User: What surface of the target does this minibinder cover? The target is the response regulator FixJ from Posidoniimonas corsicana, possibly just one domain of it.

Target sequence: MPEFSKREIALLDILVGGASSRVAAAKMGLALRTIELHRRKVMDKLGAATPVQLGFKYAAWKRRNQPGPRVIPGDGAGDGGAPKRL

Starting binder: SFLAEGSGPAALRARRRLLRAIEREGRRARSDDEVVEAMVSIARAALAARGRSLSESALRRLAELYVKNAPPGLSPSEIIYAYIFSVLQ

Expert: It covers a largely hydrophobic, helical patch and part of the target's tail. Binder Y66, A70, P71, L74, I79 and A82 surround target F56, while binder F85 lies among target V16, Y58, A59 and K62. Binder helix 1 meets the tail around target V71 to P73. All structures and effects on binding described here come from computed predictions, not from experiments.

User: What does the replacement Y66Q do to the binder?

Expert: The modelled interaction gets much weaker. In helix 3, the tyrosine rests against target V52, G55 and F56. With glutamine, the binder cannot be placed reliably, which suggests that a flexible polar side chain is a poor substitute for a ring on this nonpolar surface.

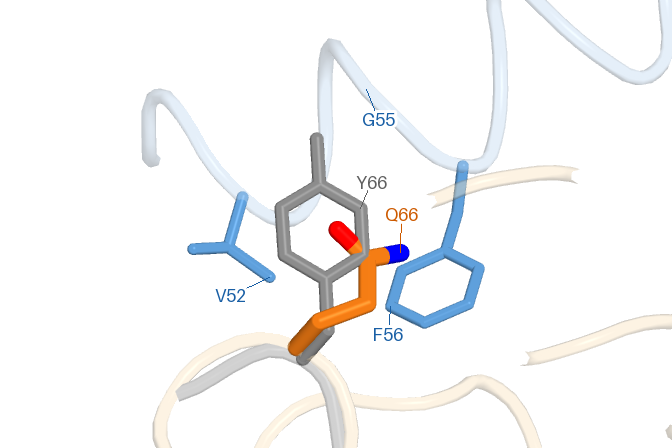
Y66Q is overlaid on the earlier pose beside target V52, G55 and F56, with the old side chain gray, the new one orange and target residues blue. These views use one predicted model apiece and draw its polar contacts as dashes; a bond that most other predictions lack is treated as absent in the text.

User: How about P71V/Y81W?

Expert: Predicted binding is far weaker. Binder P71 touches target F56 from a loop, and Y81 in helix 4 meets target A59, R63 and I72. The variant has no dependable placement. Valine may loosen the loop, or tryptophan may be too bulky, but the trial cannot separate them.

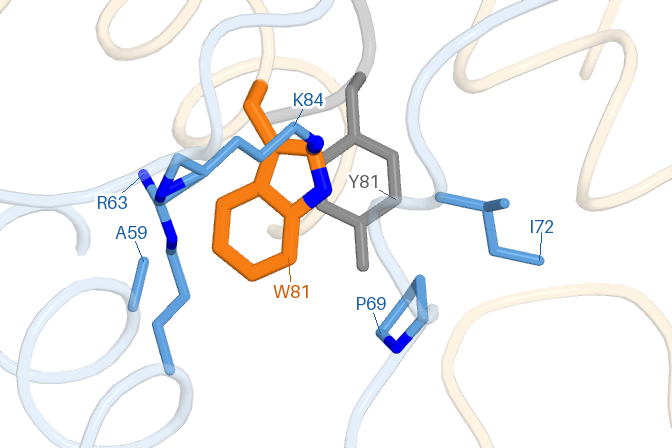
Y81W is shown with target A59, R63 and I72.

User: What happens with A70D?

Expert: It greatly weakens the modelled interaction. This loop alanine sits against target F56, and with aspartate the binding arrangement becomes uncertain. Burying a carboxylate against a phenyl ring would probably cost it water without supplying a polar partner.

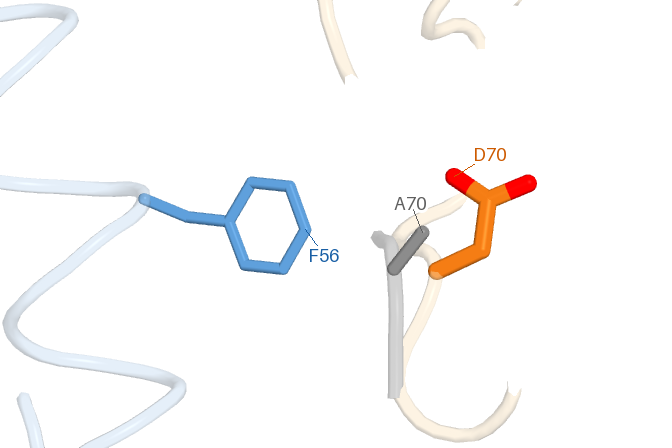
A70D is overlaid on the earlier pose beside target F56.

User: And Y66A/A70L?

Expert: The modelled interaction is much weaker. Both original residues touch target F56, and the variant finds no convincing position. Adding bulk at binder position 70 apparently cannot make up for removing the ring that also covers target V52 and G55.

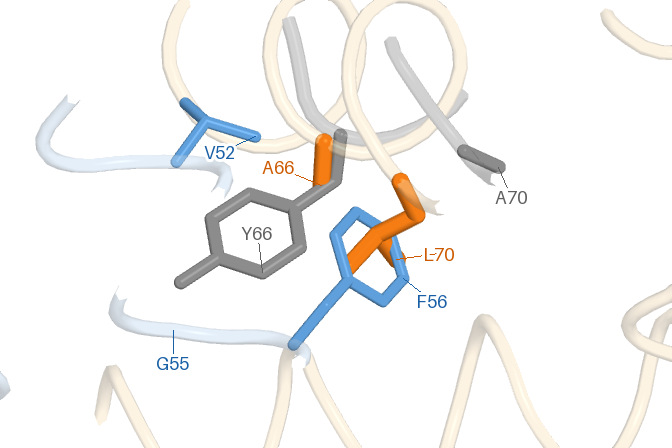
Y66A/A70L is overlaid on the earlier pose near target V52, G55 and F56.

User: What comes of L65I/S75M?

Expert: Predicted binding is about the same, so the starting design stays. Isoleucine in helix 3 sits against target V52, which leucine only grazes, while the loop methionine loses serine's faint contact with target D75. The binder shifts, bringing its N69 onto target V52 and its S86 into a hydrogen bond with the target V16 backbone. Added contacts need not mean a better design.

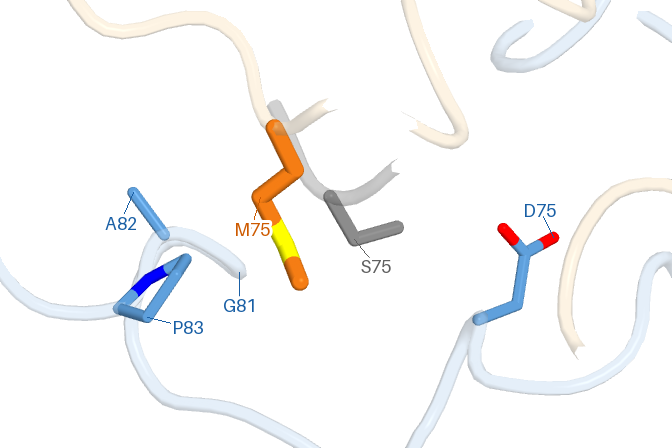
S75M is shown with target D75, A82 and P83.

User: What about Y81H?

Expert: The modelled interaction weakens sharply. Tyrosine spans target A59, R63 and I72, whereas histidine leaves the binder's placement unresolved. Its smaller, more polar ring may cover those side chains less well.

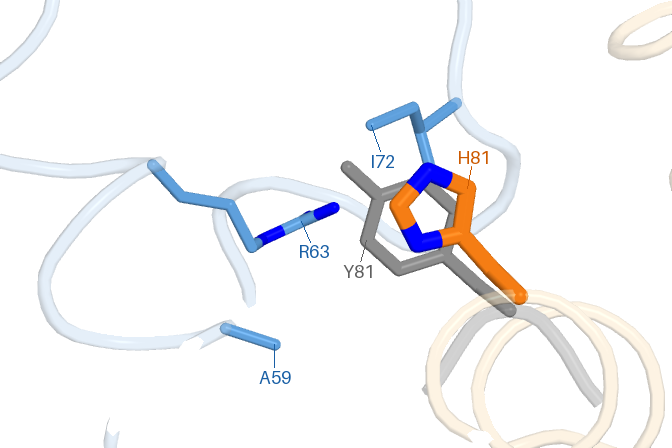
Y81H appears beside target A59, R63 and I72.

User: How does L3F/Q89N fare?

Expert: The modelled interaction gets stronger, making this the best design so far. Binder L3 brushes target Q66, but phenylalanine finds no lasting partner. At the other end, the shorter asparagine keeps glutamine's contact with target V16.

As the pose shifts, binder F2 meets target K62 and Q66, and binder S86 hydrogen-bonds to the target V16 backbone. Binder L19 and Y81 let go of target V71 and I72, respectively. The gain may come from this repositioning, and neither replacement can take sole credit.

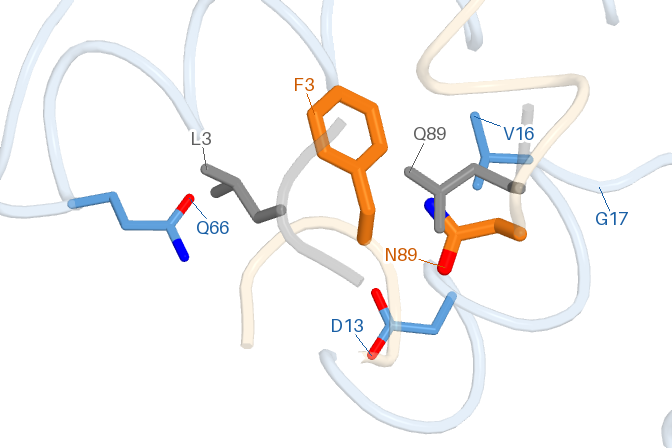
L3F/Q89N is shown with target D13, V16, G17 and Q66.

User: What does L62K do on that background?

Expert: It strengthens the modelled interaction and is carried forward with L3F/Q89N. The helix 3 leucine has no consistent target contact, while lysine just reaches target V16 and G17. The binder also moves, settling its L65 against target V52. A long side chain with a charged tip may suit this interface edge, though such light contact hardly explains the gain.

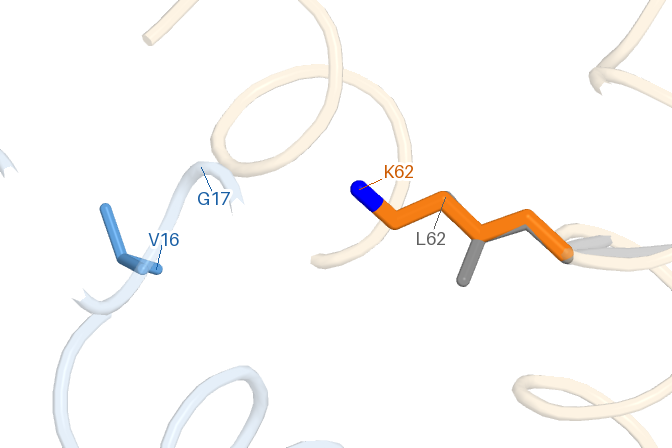
L62K appears near target V16 and G17, with the old binder overlaid on the new pose.

User: And E23Y/L74W?

Expert: Predicted binding is weaker than for the best design so far. Binder E23 has no regular partner in that design, and tyrosine reaches target P73. Tryptophan keeps the loop leucine's contact with target F56 and adds target A60. The pose shifts, perhaps to accommodate the larger rings, but the contacts do not explain the loss.

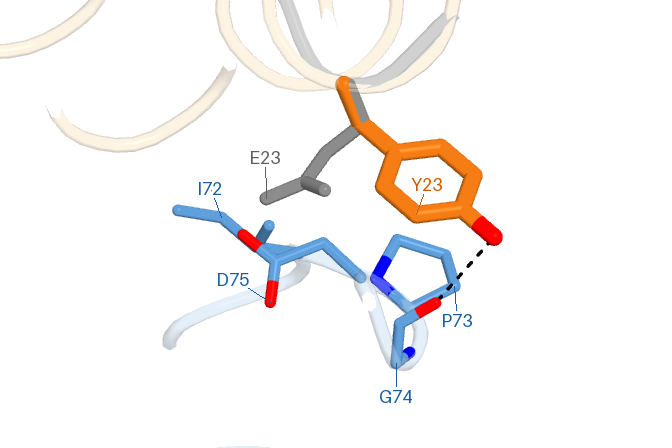
E23Y appears near target I72, P73 and D75, with the old binder overlaid on the new pose.

User: What is the effect of Y66M?

Expert: The modelled interaction becomes far weaker. Methionine still touches target F56 but gives up target G55, and the shifted binder loses the hydrogen bond from its S86 to target V16. Hydrophobicity alone seems insufficient here. A flat ring may fit better over glycine, which has no side chain to shield the backbone.

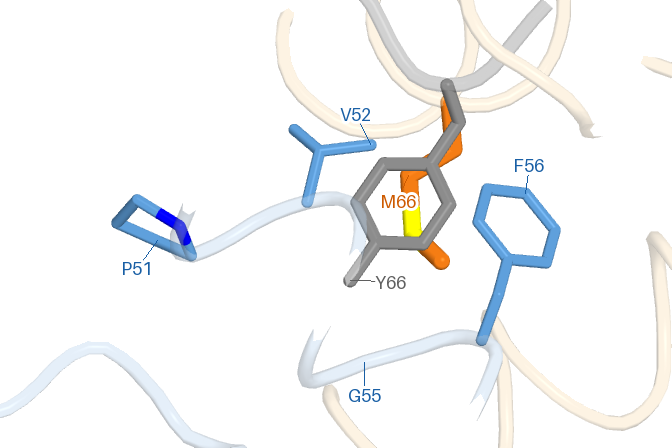
Y66M is shown with target V52, G55 and F56.

User: How does R16E/F85D turn out?

Expert: It makes the modelled interaction much weaker. Aspartate forms a salt bridge with target K62, but the ring's packing against target V16, Y58 and A59 disappears. Binder position 16 trades glancing contacts with target P73 and D75 for others with P69 and L86. The binder's N-terminus gains contacts, while its S86 and N89 leave target V16. The salt bridge probably cannot repay the lost packing, although R16E may contribute.

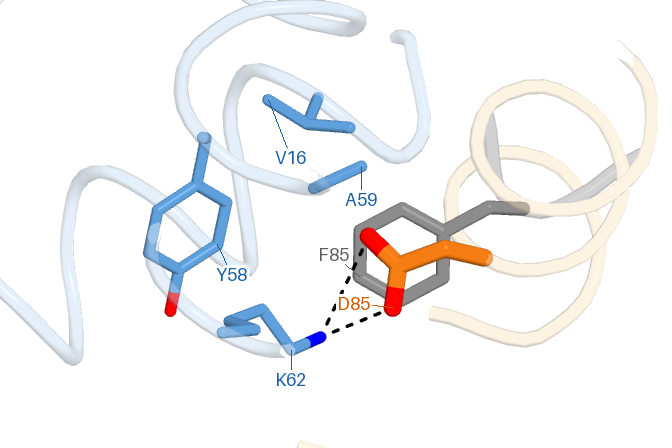
F85D appears among target V16, Y58, A59 and K62.

User: What about Y66W/F85Y?

Expert: Predicted binding weakens greatly. Tryptophan touches target V52 and F56 instead of G55 and F56. The new tyrosine hydrogen-bonds to target D13 but loses target A59, and binder E78 shifts onto target R63. Exact ring shape may matter at either position or both.

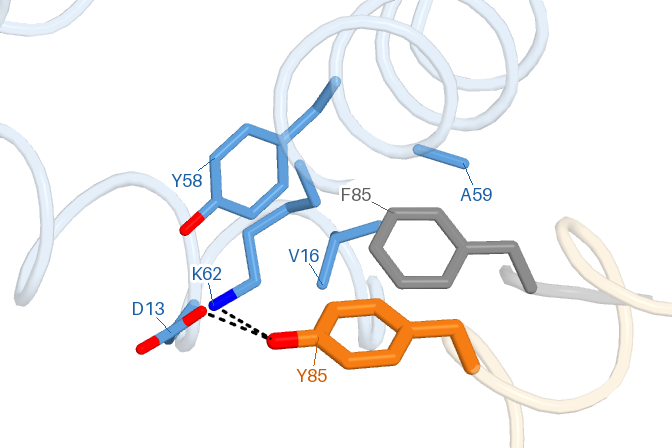
F85Y is shown with target D13, V16, Y58, A59 and K62.

User: And L19F/A70V?

Expert: The modelled interaction is far weaker, with no trustworthy placement. In the best design so far, binder L19 has no stable partner, while A70 touches target F56. Branched valine could crowd that ring, but the larger side chain in helix 1 could also be responsible.

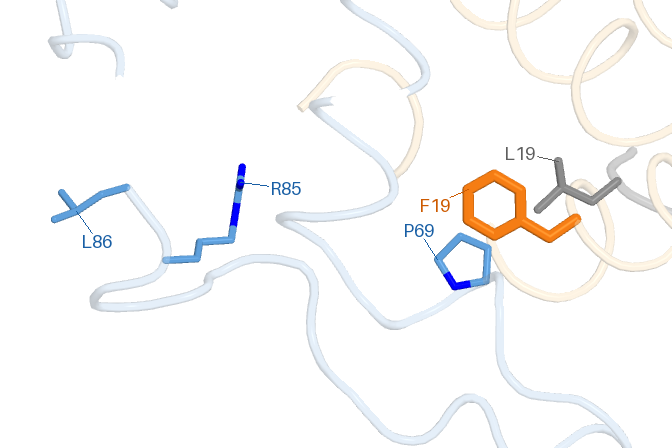
L19F appears with target P69, R85 and L86.

User: What does F2W change?

Expert: The modelled interaction is essentially unchanged, and the replacement is not kept. Phenylalanine by now only skims target K62 and Q66, and tryptophan makes no persistent contact in the shifted pose. This N-terminal ring appears to contribute little.

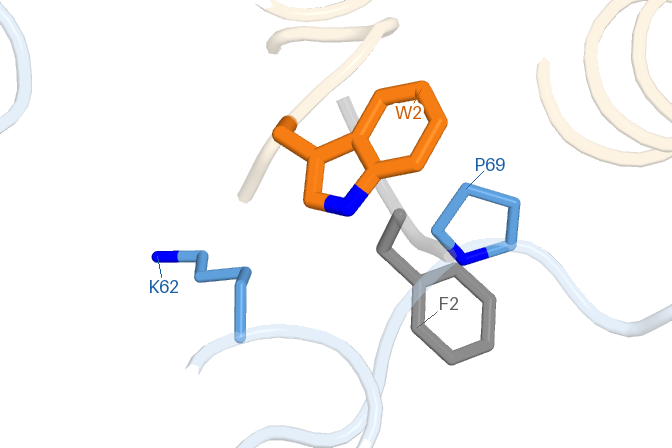
F2W appears near target K62 and P69, with the old binder overlaid on the new pose.

User: How about F2L/S7P?

Expert: The modelled interaction gets stronger, and both join the best design so far. Leucine drops the light contacts with target K62 and Q66, and binder position 7 has no steady partner before or after.

The new contacts arise in helix 1 as the pose shifts. Binder R15 hydrogen-bonds to the backbone of target K84 and lies against target R85, while binder L19 regains target V71. Proline might restrict the N-terminal loop, or removing the ring might free the target's tail. Either effect would be indirect, and neither is isolated.

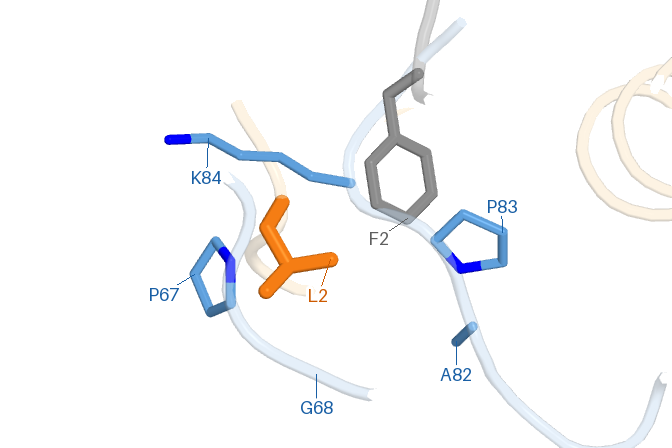
F2L appears near target P67, P83 and K84, with the old binder overlaid on the new pose.

User: What happens with S77T/Y81R?

Expert: Predicted binding is much weaker, and the complex is no longer well defined. Beforehand, binder S77 touches target P73, and Y81 lies against target A59, R63 and L86. Arginine would put a positive charge near target R63, a plausible penalty, though threonine's extra methyl group may also interfere.

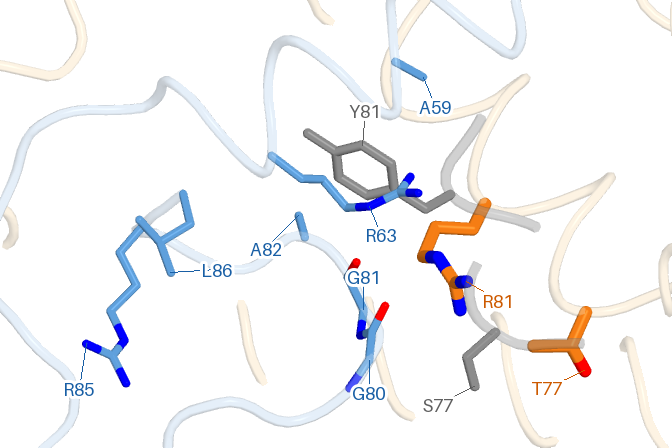
S77T/Y81R is shown with target A59, R63, R85 and L86.

User: And R15D/A70W?

Expert: The modelled interaction gets far weaker, leaving no reliable pose. Aspartate is probably too short to reproduce arginine's hydrogen bond and its packing along target K84, R85 and L86. Tryptophan may also overfill alanine's place beside target F56.

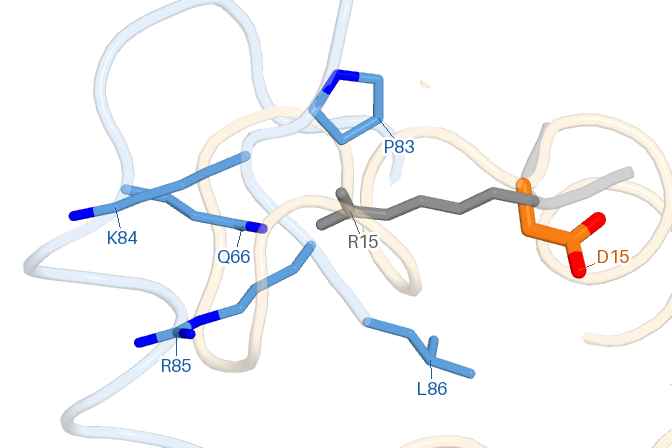
R15D is overlaid on the earlier pose near target K84, R85 and L86.

User: What does A70P do?

Expert: It weakens the modelled interaction severely. Alanine's contact with target F56 gives way to an uncertain arrangement. Proline adds bulk, removes a backbone NH and constrains the turn after helix 3, any of which could disturb the fit around that ring.

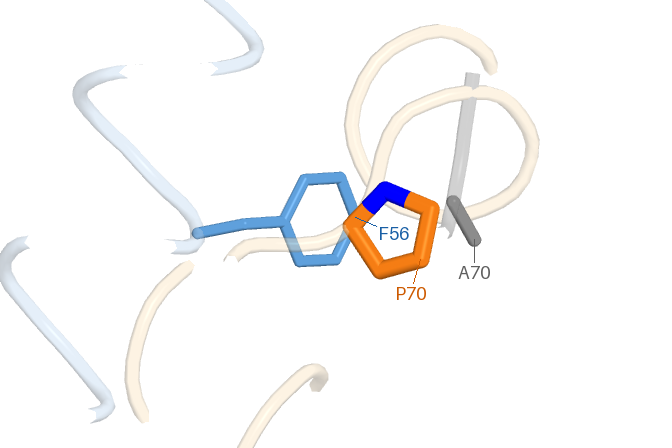
A70P is overlaid on the earlier pose beside target F56.

User: How does F85M fare?

Expert: The modelled interaction is much weaker. Methionine retains target Y58, A59 and K62 but loses V16. The binder shifts, and its R15 and L19 lose some contacts with the tail, including the hydrogen bond to target K84. The rigid phenyl ring seems better able to bridge this patch.

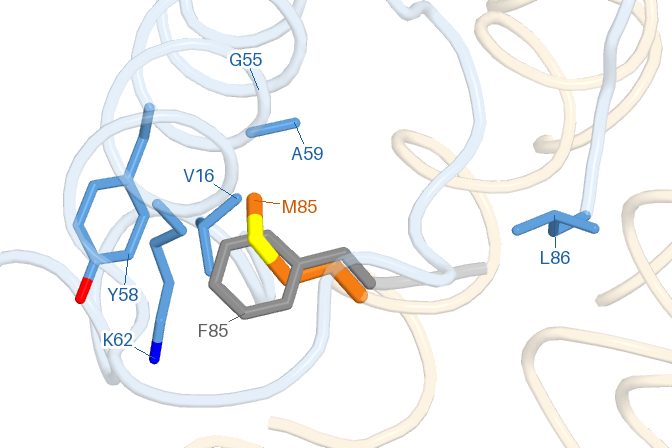
F85M is shown with target V16, Y58, A59 and K62.

User: Which design is best overall?

Expert: The one carrying F2L/L3F/S7P/L62K/Q89N. Its modelled interaction is far stronger than the starting design's, and its interface is predicted with confidence.

Its sequence is: SLFAEGPGPAALRARRRLLRAIEREGRRARSDDEVVEAMVSIARAALAARGRSLSESALRRKAELYVKNAPPGLSPSEIIYAYIFSVLN

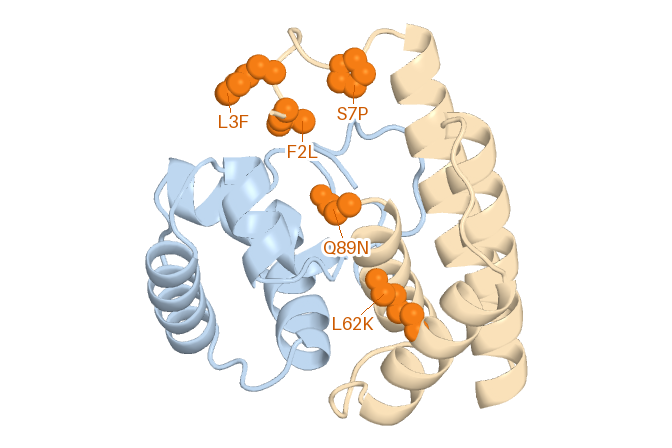
The whole final complex has the target in pale blue and the binder in pale orange, with side chains that differ from the start as orange spheres.

User: What does this target want from a binder?

Expert: The predictions favor a close hydrophobic fit around target F56, supplied by binder Y66, A70, P71, L74, I79 and A82. They favor tyrosine at 66 over target G55, a small alanine at 70, tyrosine at 81 against target A59 and R63, and phenylalanine at 85 bridging target V16 and Y58. Every trial altering one of those four fares far worse, though several include a second replacement.

Around that core, the favored design has binder S86 and R15 hydrogen-bonding to the target backbone at V16 and K84, respectively. The predicted gains come from lysine at binder position 62 and paired replacements near the chain ends, apparently by adjusting how the binder sits. The things to avoid are extra bulk, charge or proline at position 70, and exchanging the rings at 66, 81 or 85, even for a new salt bridge or hydrogen bond.